# Side-chain substitutions in a minibinder against an ATP-binding cassette domain

The target is an ATP-binding cassette domain-containing protein from the Terrabacteria group.

Target sequence: MKIAVMGYSGAGKSTLAKALSGHYQCPLLYLDTVNFEPGWVERDPEKGREIVTRFMQNSSWVIDGNYARFYQPQRLQQADCIIWMNYARVRCFFRALKRYYRHKGRARESCAPGCVEKFDWAFAWWILWAGRTREKRAHYRQIVEQYAPKVVILKNDRQVARFLKNLP

Starting binder sequence: SKEDLMSVEEFKKLFLEMLEFRRKRQGVDVSETLKAVRENDSFEVYKKILRGLIKELPDTNPFKIMVKALLMVAERQEKLHKEAAQ

Computed backbone of the complex, before any changes:
Amino acid sequence: MKIAVMGYSGAGKSTLAKALSGHYQCPLLYLDTVNFEPGWVERDPEKGREIVTRFMQNSSWVIDGNYARFYQPQRLQQADCIIWMNYARVRCFFRALKRYYRHKGRARESCAPGCVEKFDWAFAWWILWAGRTREKRAHYRQIVEQYAPKVVILKNDRQVARFLKNLP
Amino acid sequence: SKEDLMSVEEFKKLFLEMLEFRRKRQGVDVSETLKAVRENDSFEVYKKILRGLIKELPDTNPFKIMVKALLMVAERQEKLHKEAAQ
């Protein structure tokens, strides 16, 4: 089983990816841990691509993240299922804010080592617009159209719960 | 660049999404704000409304953070639109 999880920041991609990894007994990769070194320093993209290439040699996997720079066409082509977490941005904003207060000053396993949870203006701007500009929305639409038979669109926590309950 | 631009119409959608979410979660009457927005469609009007809300909302209200974020968006977008017009 190979599953690509994509979605807007604040939707809960990493939580869903972890649940899927546990259910199918698949290795799990968070692309944020590939893109960033400690302190939110971006990794050399070539080194990041090497990590992804090595990880994709597994016979099964769950990959959480959108990053086009890390072989996105290959990930989507090889995936048996592509999950698109298309949550409303105001919902994502408050979900991210609640998560920040719950985990204030601590790193999450879905983040690179030494990358603590934060909620600043740059992240708020990313959730509200920069991560879902017209161009980015068009890109997600194109993925859904291209891979339609294997795309699952989840828009809220009830749909996520129903999806998880009905997993084969 | 122009790819970072948010049209006034796109900002209006975001602002209305915030108002509806607040109405549902906090039970507030948003009708006067809706009238003001429907009759005017400019970043100037949105900034005025948002500044008023920031002044009135207590720091304990989680929507104050959202309102502050929207004000920063409106201010940045107004500046970017002026730059793009040159």

Every structure and every verdict on binding here comes from computation, not from experiment.

## Trial 1. Position 62

Changing the binder from P to N at position 62 is predicted to be neutral. P62, in helix 4, only grazes target F94 and L97. N62 lies against target W125 and W129 instead, but the whole binder is posed differently, so this is more than a local exchange of contacts. The starting design remains the template, the best design so far and the basis for the next trial.

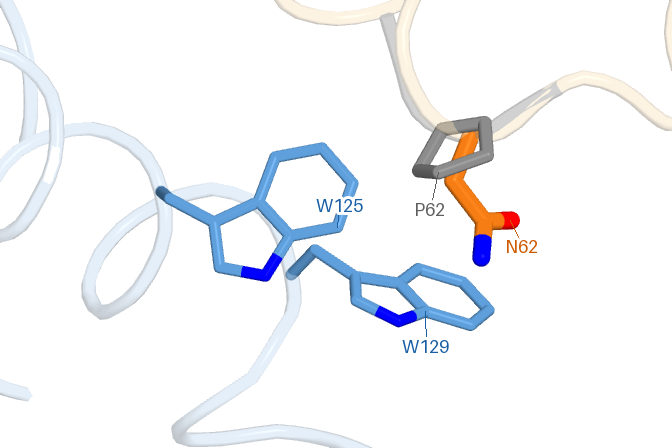
P to N at position 62 near target W125 and W129, with the old binder laid onto the new pose, the old side chain gray, the new one orange and target residues blue. In every panel, a dashed line is a polar contact in that particular model; the discussion ignores those that don't recur across predictions.

## Trial 2. Position 62

With P to L at position 62, predicted affinity increases. Where proline only brushes the target, L62 rests against its F94, L97 and Y101. Nearby, binder I65 gains target Y101 and loses F93. Leucine reaches farther than proline and probably covers more of this hydrophobic stretch of target helix. The variant becomes the template.

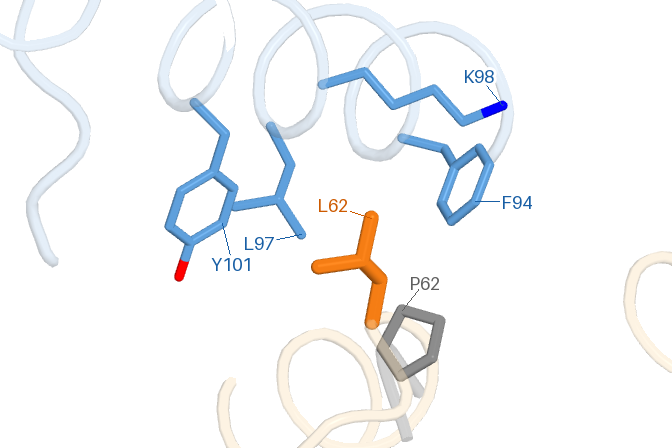
P to L at position 62, with target F94, L97, K98 and Y101.

## Trial 3. Positions 25 and 72

A variant combining R to W at position 25 and M to I at position 72 is predicted to bind much more weakly. In the template, R25 of helix 1 sits near the like charge of target R91, and M72 of helix 4 leans on target W121. Removing a repulsion might seem helpful, but it comes with a bulky ring and, at 72, a less flexible side chain. The variant cannot be placed reliably on the target, and neither substitution can be singled out. Both are discarded.

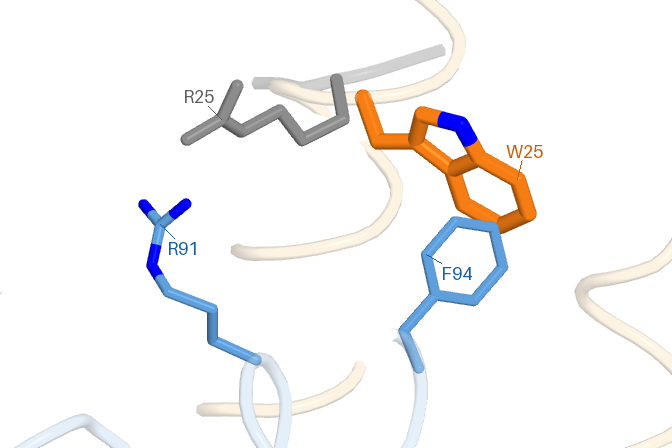
R to W at position 25, with target R91 and F94 and the variant laid onto the template's pose.

## Trial 4. Position 69

The substitution A to Y at position 69 is predicted to be strongly deleterious. The methyl group of A69, in helix 4, touches target F93. Tyrosine offers much more surface to this aromatic neighbor, yet no dependable binding mode emerges on this template, and the contacts do not reveal why. A69 stays.

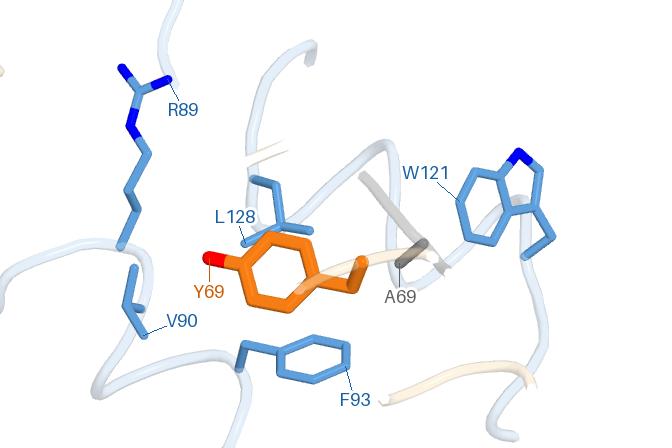
A to Y at position 69, with target R89, V90, F93, W121 and L128.

## Trial 5. Positions 5 and 14

Predicted affinity decreases sharply with L to V at position 5 and L to E at position 14. L5, in the binder's N-terminal loop, hardly meets target W129, whereas L14 of helix 1 nestles against target R89 and L128. The variant's pose is uncertain. Putting a carboxylate in place of a nonpolar contact is a plausible cause, even with an arginine nearby, but the two substitutions are not separated. The template is unchanged.

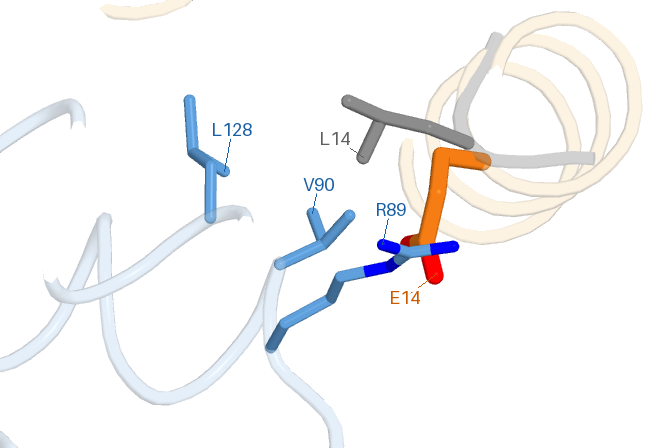
L to E at position 14, with target R89, V90 and L128 and the variant laid onto the template's pose.

## Trial 6. Position 17

With E to S at position 17, the binder is predicted to bind far more weakly. E17, in helix 1, forms a salt bridge with target R89, and the serine variant has no trustworthy pose. Serine is short and uncharged, so the likely loss is an ion pair that helps locate helix 1. E17 is retained.

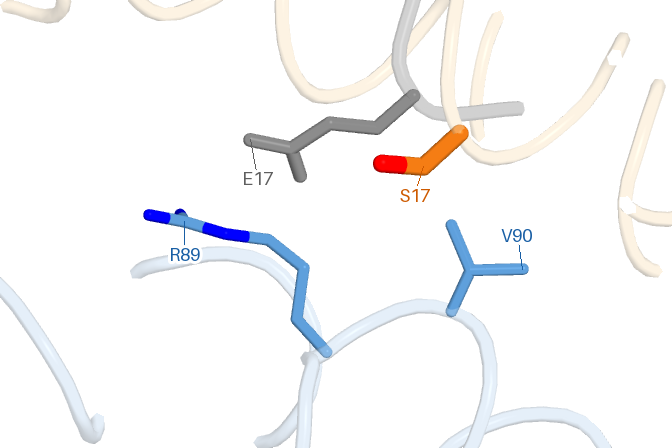
E to S at position 17, with target R89 and V90.

## Trial 7. Positions 4 and 21

Together, D to E at position 4 and F to Y at position 21 are predicted to be beneficial. In the template, D4 only skims target W125 and W129. The longer E4 lies along target W129, T133 and R134, makes a backbone hydrogen bond to W129, and engages R134 through both a salt bridge and a hydrogen bond to its backbone.

Y21, in helix 1, keeps the contacts that phenylalanine makes with target V90 and F94. Elsewhere, binder E17 now also rests against target R89, and binder I65 regains target F93. The loop shows the most visible change, but that does not establish which substitution is responsible. Both enter the template.

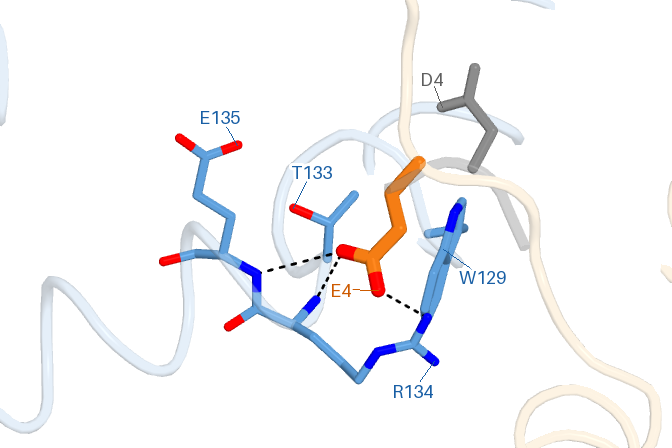
D to E at position 4, with target W129, T133, R134 and E135.

## Trial 8. Position 66

Substituting M to W at position 66 causes a large decrease in predicted affinity. M66, in helix 4, fits among target V90, F93, F94 and L128. Methionine can bend to follow such a surface, whereas a broad, rigid indole probably cannot adapt to it. No convincing complex is obtained with tryptophan, and M66 stays.

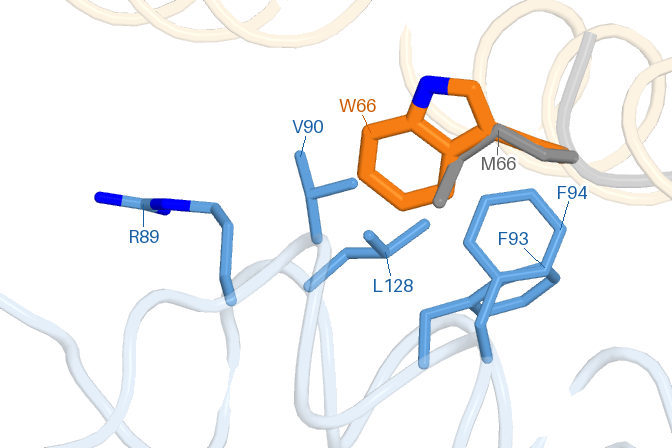
M to W at position 66, with target R89, V90, F93, F94 and L128.

## Trial 9. Position 73

The variant with V to K at position 73 is predicted to bind much more weakly. V73, in helix 4, presents a compact nonpolar group to target W121 and W125. Lysine can interact favorably with aromatic rings, but here its length and the cost of shielding its charge from water may outweigh that benefit. The variant's placement is unreliable, and the template keeps valine.

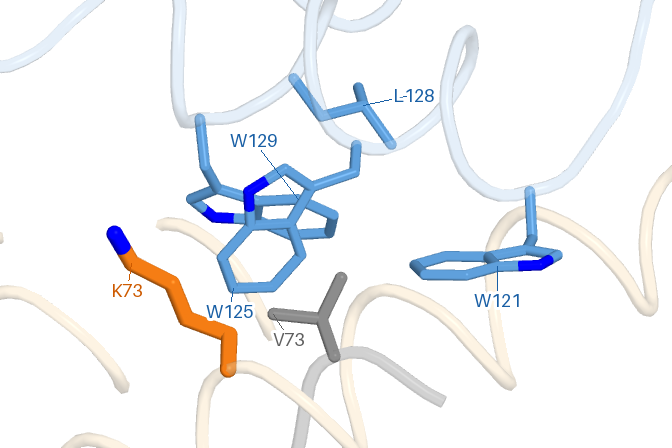
V to K at position 73, with target W121, W125, L128 and W129.

## Trial 10. Position 69

On the current template, A to Y at position 69 increases predicted affinity. Alanine reaches only target F93, while the tyrosine also spans D120, W121 and A124, plausibly bridging the target's two contact helices. Binder L62 gains target K98. Binder E17 loses its packing against target R89, and binder I65 loses target F93.

The same substitution is predicted to be strongly deleterious in trial 4, whose template differs only at positions 4 and 21. The contacts do not explain the reversal, which cautions against judging a substitution in a single background. Y69 is carried forward.

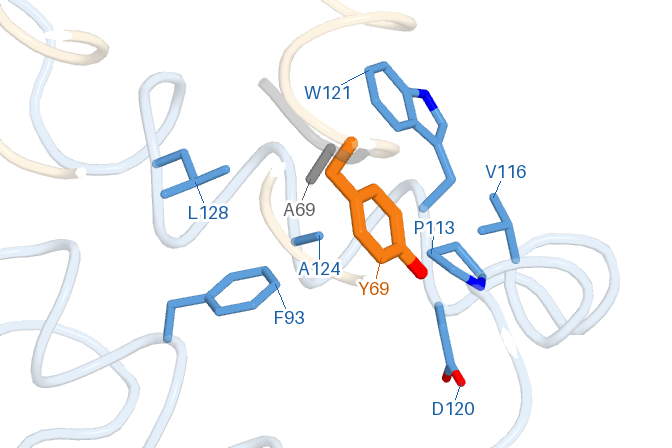
A to Y at position 69, with target F93, P113, V116, D120, W121, A124 and L128.

## Trial 11. Position 13

Predicted affinity is essentially unchanged by K to E at position 13. Both side chains, on helix 1, make only glancing contact with target R89. A negative charge ought to suit an arginine neighbor, but this position seems too peripheral to profit from it. The template keeps K13.

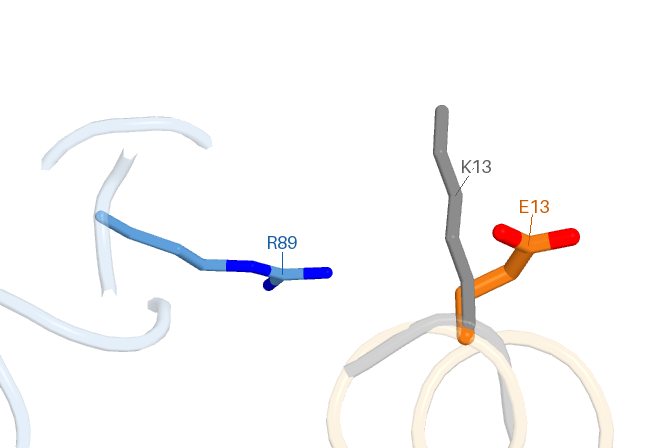
K to E at position 13, with target R89.

## Trial 12. Position 4

The reversal E to D at position 4 is predicted to be neutral. In the current template, E4 merely brushes target W125 and W129, and D4 brushes only W125. The network around target R134 seen in trial 7 is already absent, which suggests that this loop has no fixed arrangement and that glutamate's extra reach matters little here. E4 remains in the template.

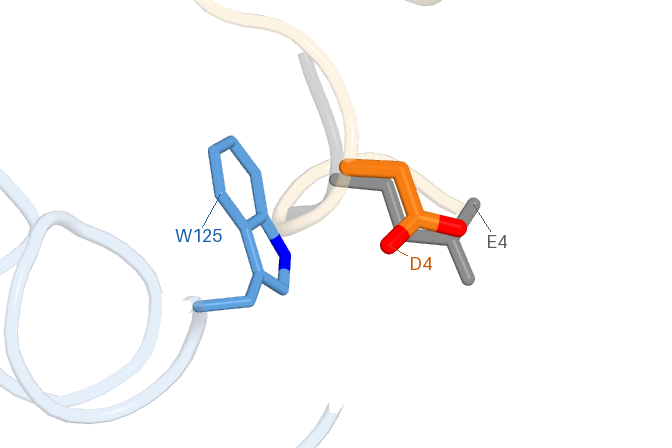
E to D at position 4, with target W125.

## Trial 13. Position 14

Introducing L to F at position 14 is predicted to be highly deleterious. L14 lies against target R89 and L128, and the phenylalanine variant yields no credible pose. Since both residues are hydrophobic, the site appears to select for size and shape as well. Trial 5 is consistent with a preference for leucine, which is kept.

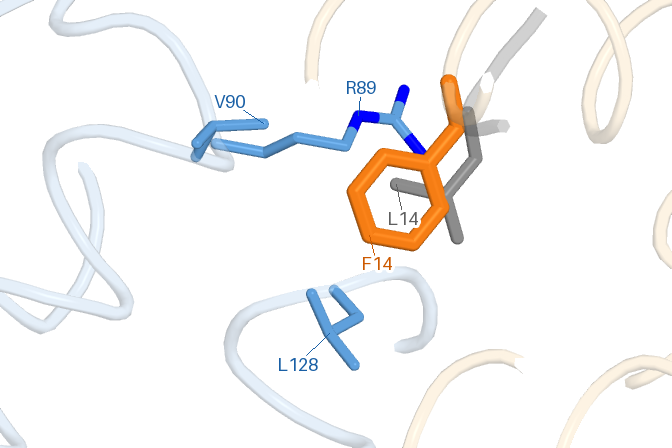
L to F at position 14, with target R89, V90 and L128.

## Trial 14. Position 3

With E to G at position 3, the binder is predicted to bind about as tightly as before. E3, in the N-terminal loop, lies close to the like charge of target E135. Glycine removes that pairing and makes only faint contact with target W125 and W129. Water may already screen the repulsion, leaving little to gain. The substitution is not adopted.

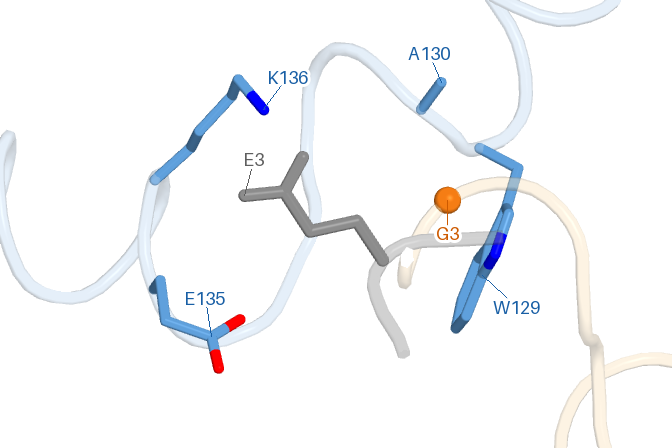
E to G at position 3, with target W129, A130, E135 and K136.

## Trial 15. Positions 13, 65, 66 and 77

This trial combines K to E at position 13, I to V at position 65, M to A at position 66 and Q to N at position 77. Predicted affinity decreases steeply. In the template, K13 and Q77 scarcely reach target R89 and W125, respectively. I65, however, covers target L97 and Y101, and M66 covers target V90, F93 and F94.

The variant has no well-defined pose. The substitution at 13 is predicted to be neutral alone, so suspicion falls mainly on the loss of hydrophobic bulk at 65 and 66, though neither is isolated. None of the four is kept.

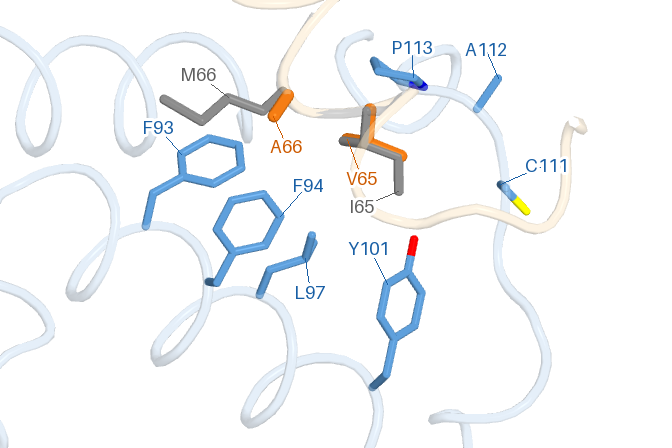
I to V at position 65 and M to A at position 66, with target F93, F94, L97, Y101, C111, A112 and P113 and the variant laid onto the template's pose.

## Trial 16. Position 66

With M to Y at position 66, the design is predicted to bind far more weakly. Methionine sits against target V90, F93 and F94, while the tyrosine variant cannot be positioned with any certainty. Taken with the tryptophan and alanine variants, this suggests that the site needs a substantial but pliable side chain, even though its neighbors are largely aromatic. M66 is retained.

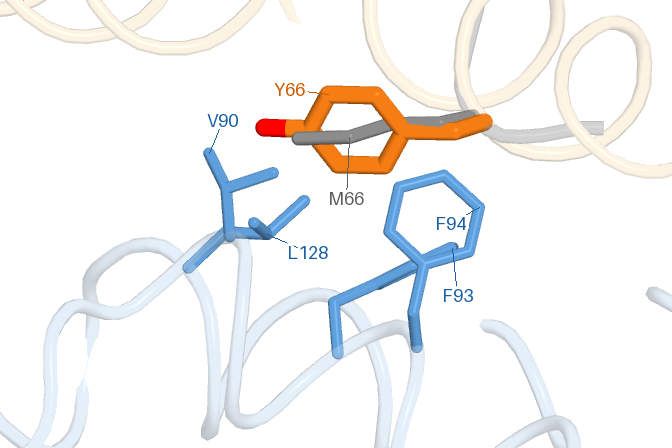
M to Y at position 66, with target V90, F93, F94 and L128.

## Trial 17. Positions 5, 52, 69 and 72

A variant with L to M at position 5, G to S at position 52, Y to V at position 69 and M to E at position 72 is predicted to bind more tightly. V69 keeps tyrosine's contacts with target F93, W121 and A124 and gives up D120. E72 lies against target W121 as methionine does, presumably through the nonpolar stem of its side chain.

In the loop, L5 makes a backbone hydrogen bond to target W129. M5 only skims target W129 and R134, and binder E4 takes over the backbone bond. Position 52, in helix 3, has no persistent target contact with either residue. The contacts offer no clear reason for the gain, and no single substitution can claim it. All four are carried forward.

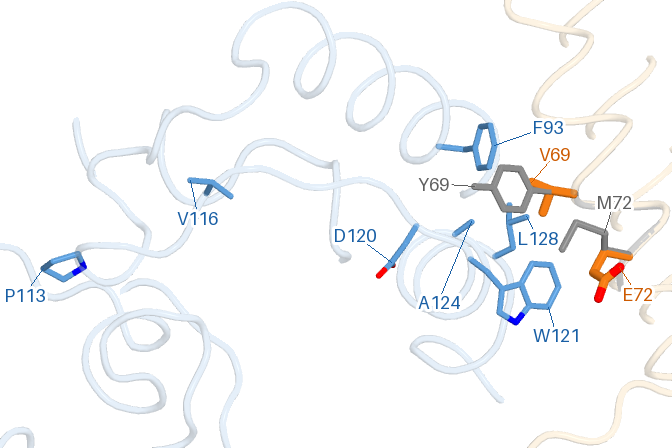
Y to V at position 69 and M to E at position 72, with target F93, P113, V116, D120, W121, A124 and L128.

## The final design

The variant from trial 17 is the best overall: SKEEMMSVEEFKKLFLEMLEYRRKRQGVDVSETLKAVRENDSFEVYKKILRSLIKELPDTNLFKIMVKVLLEVAERQEKLHKEAAQ

It differs from the start at E4, M5, Y21, S52, L62, V69 and E72. It is predicted to bind much more tightly than the starting design, and its interface is modelled with confidence.

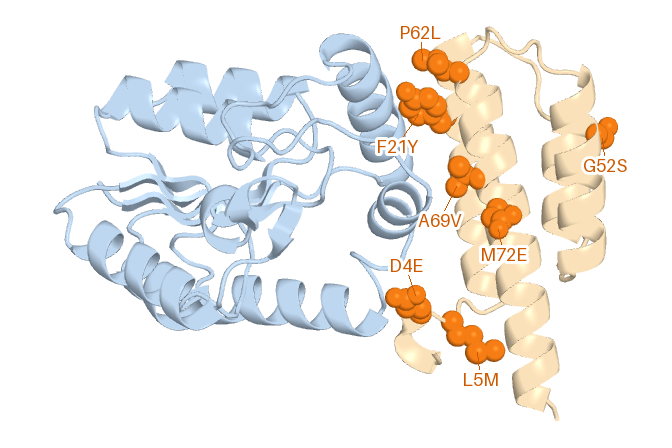
The whole final complex, with the target pale blue, the binder pale orange and side chains that differ from the start shown as orange spheres.

## What the target wants from a binder

The predictions favor a closely fitted hydrophobic face on binder helix 4. Leucine at 62 covers target F94, L97, K98 and Y101, with I65 alongside on L97 and Y101. Flexible methionine at 66 fits among target V90, F93, F94 and L128, and valine at 73 meets target W121 and W125. At 69, valine or tyrosine can span target F93, W121 and A124, although the predicted benefit of tyrosine depends on the background. Binder E72 and R76 also lie against target W121, so charged residues are accommodated there.

On helix 1, the predictions favor leucine at 14 against target R89 and L128, and glutamate at 17 for the salt bridge to R89. An aromatic ring at 21 covers target V90 and F94. Binder M6 against target W125 and W129, and binder E10 paired with target R134, extend the interface, though neither is tested by substitution.

The predictions disfavor large aromatics at 66, phenylalanine at 14, serine at 17 and lysine at 73. Combined substitutions also caution against a charge at 14 and against shrinking 65 and 66 together. Adjusting charge at 3 or 13, or side-chain length at 4, has little predicted effect, so the modelled interface is best served by a snug nonpolar fit and the salt bridge to target R89.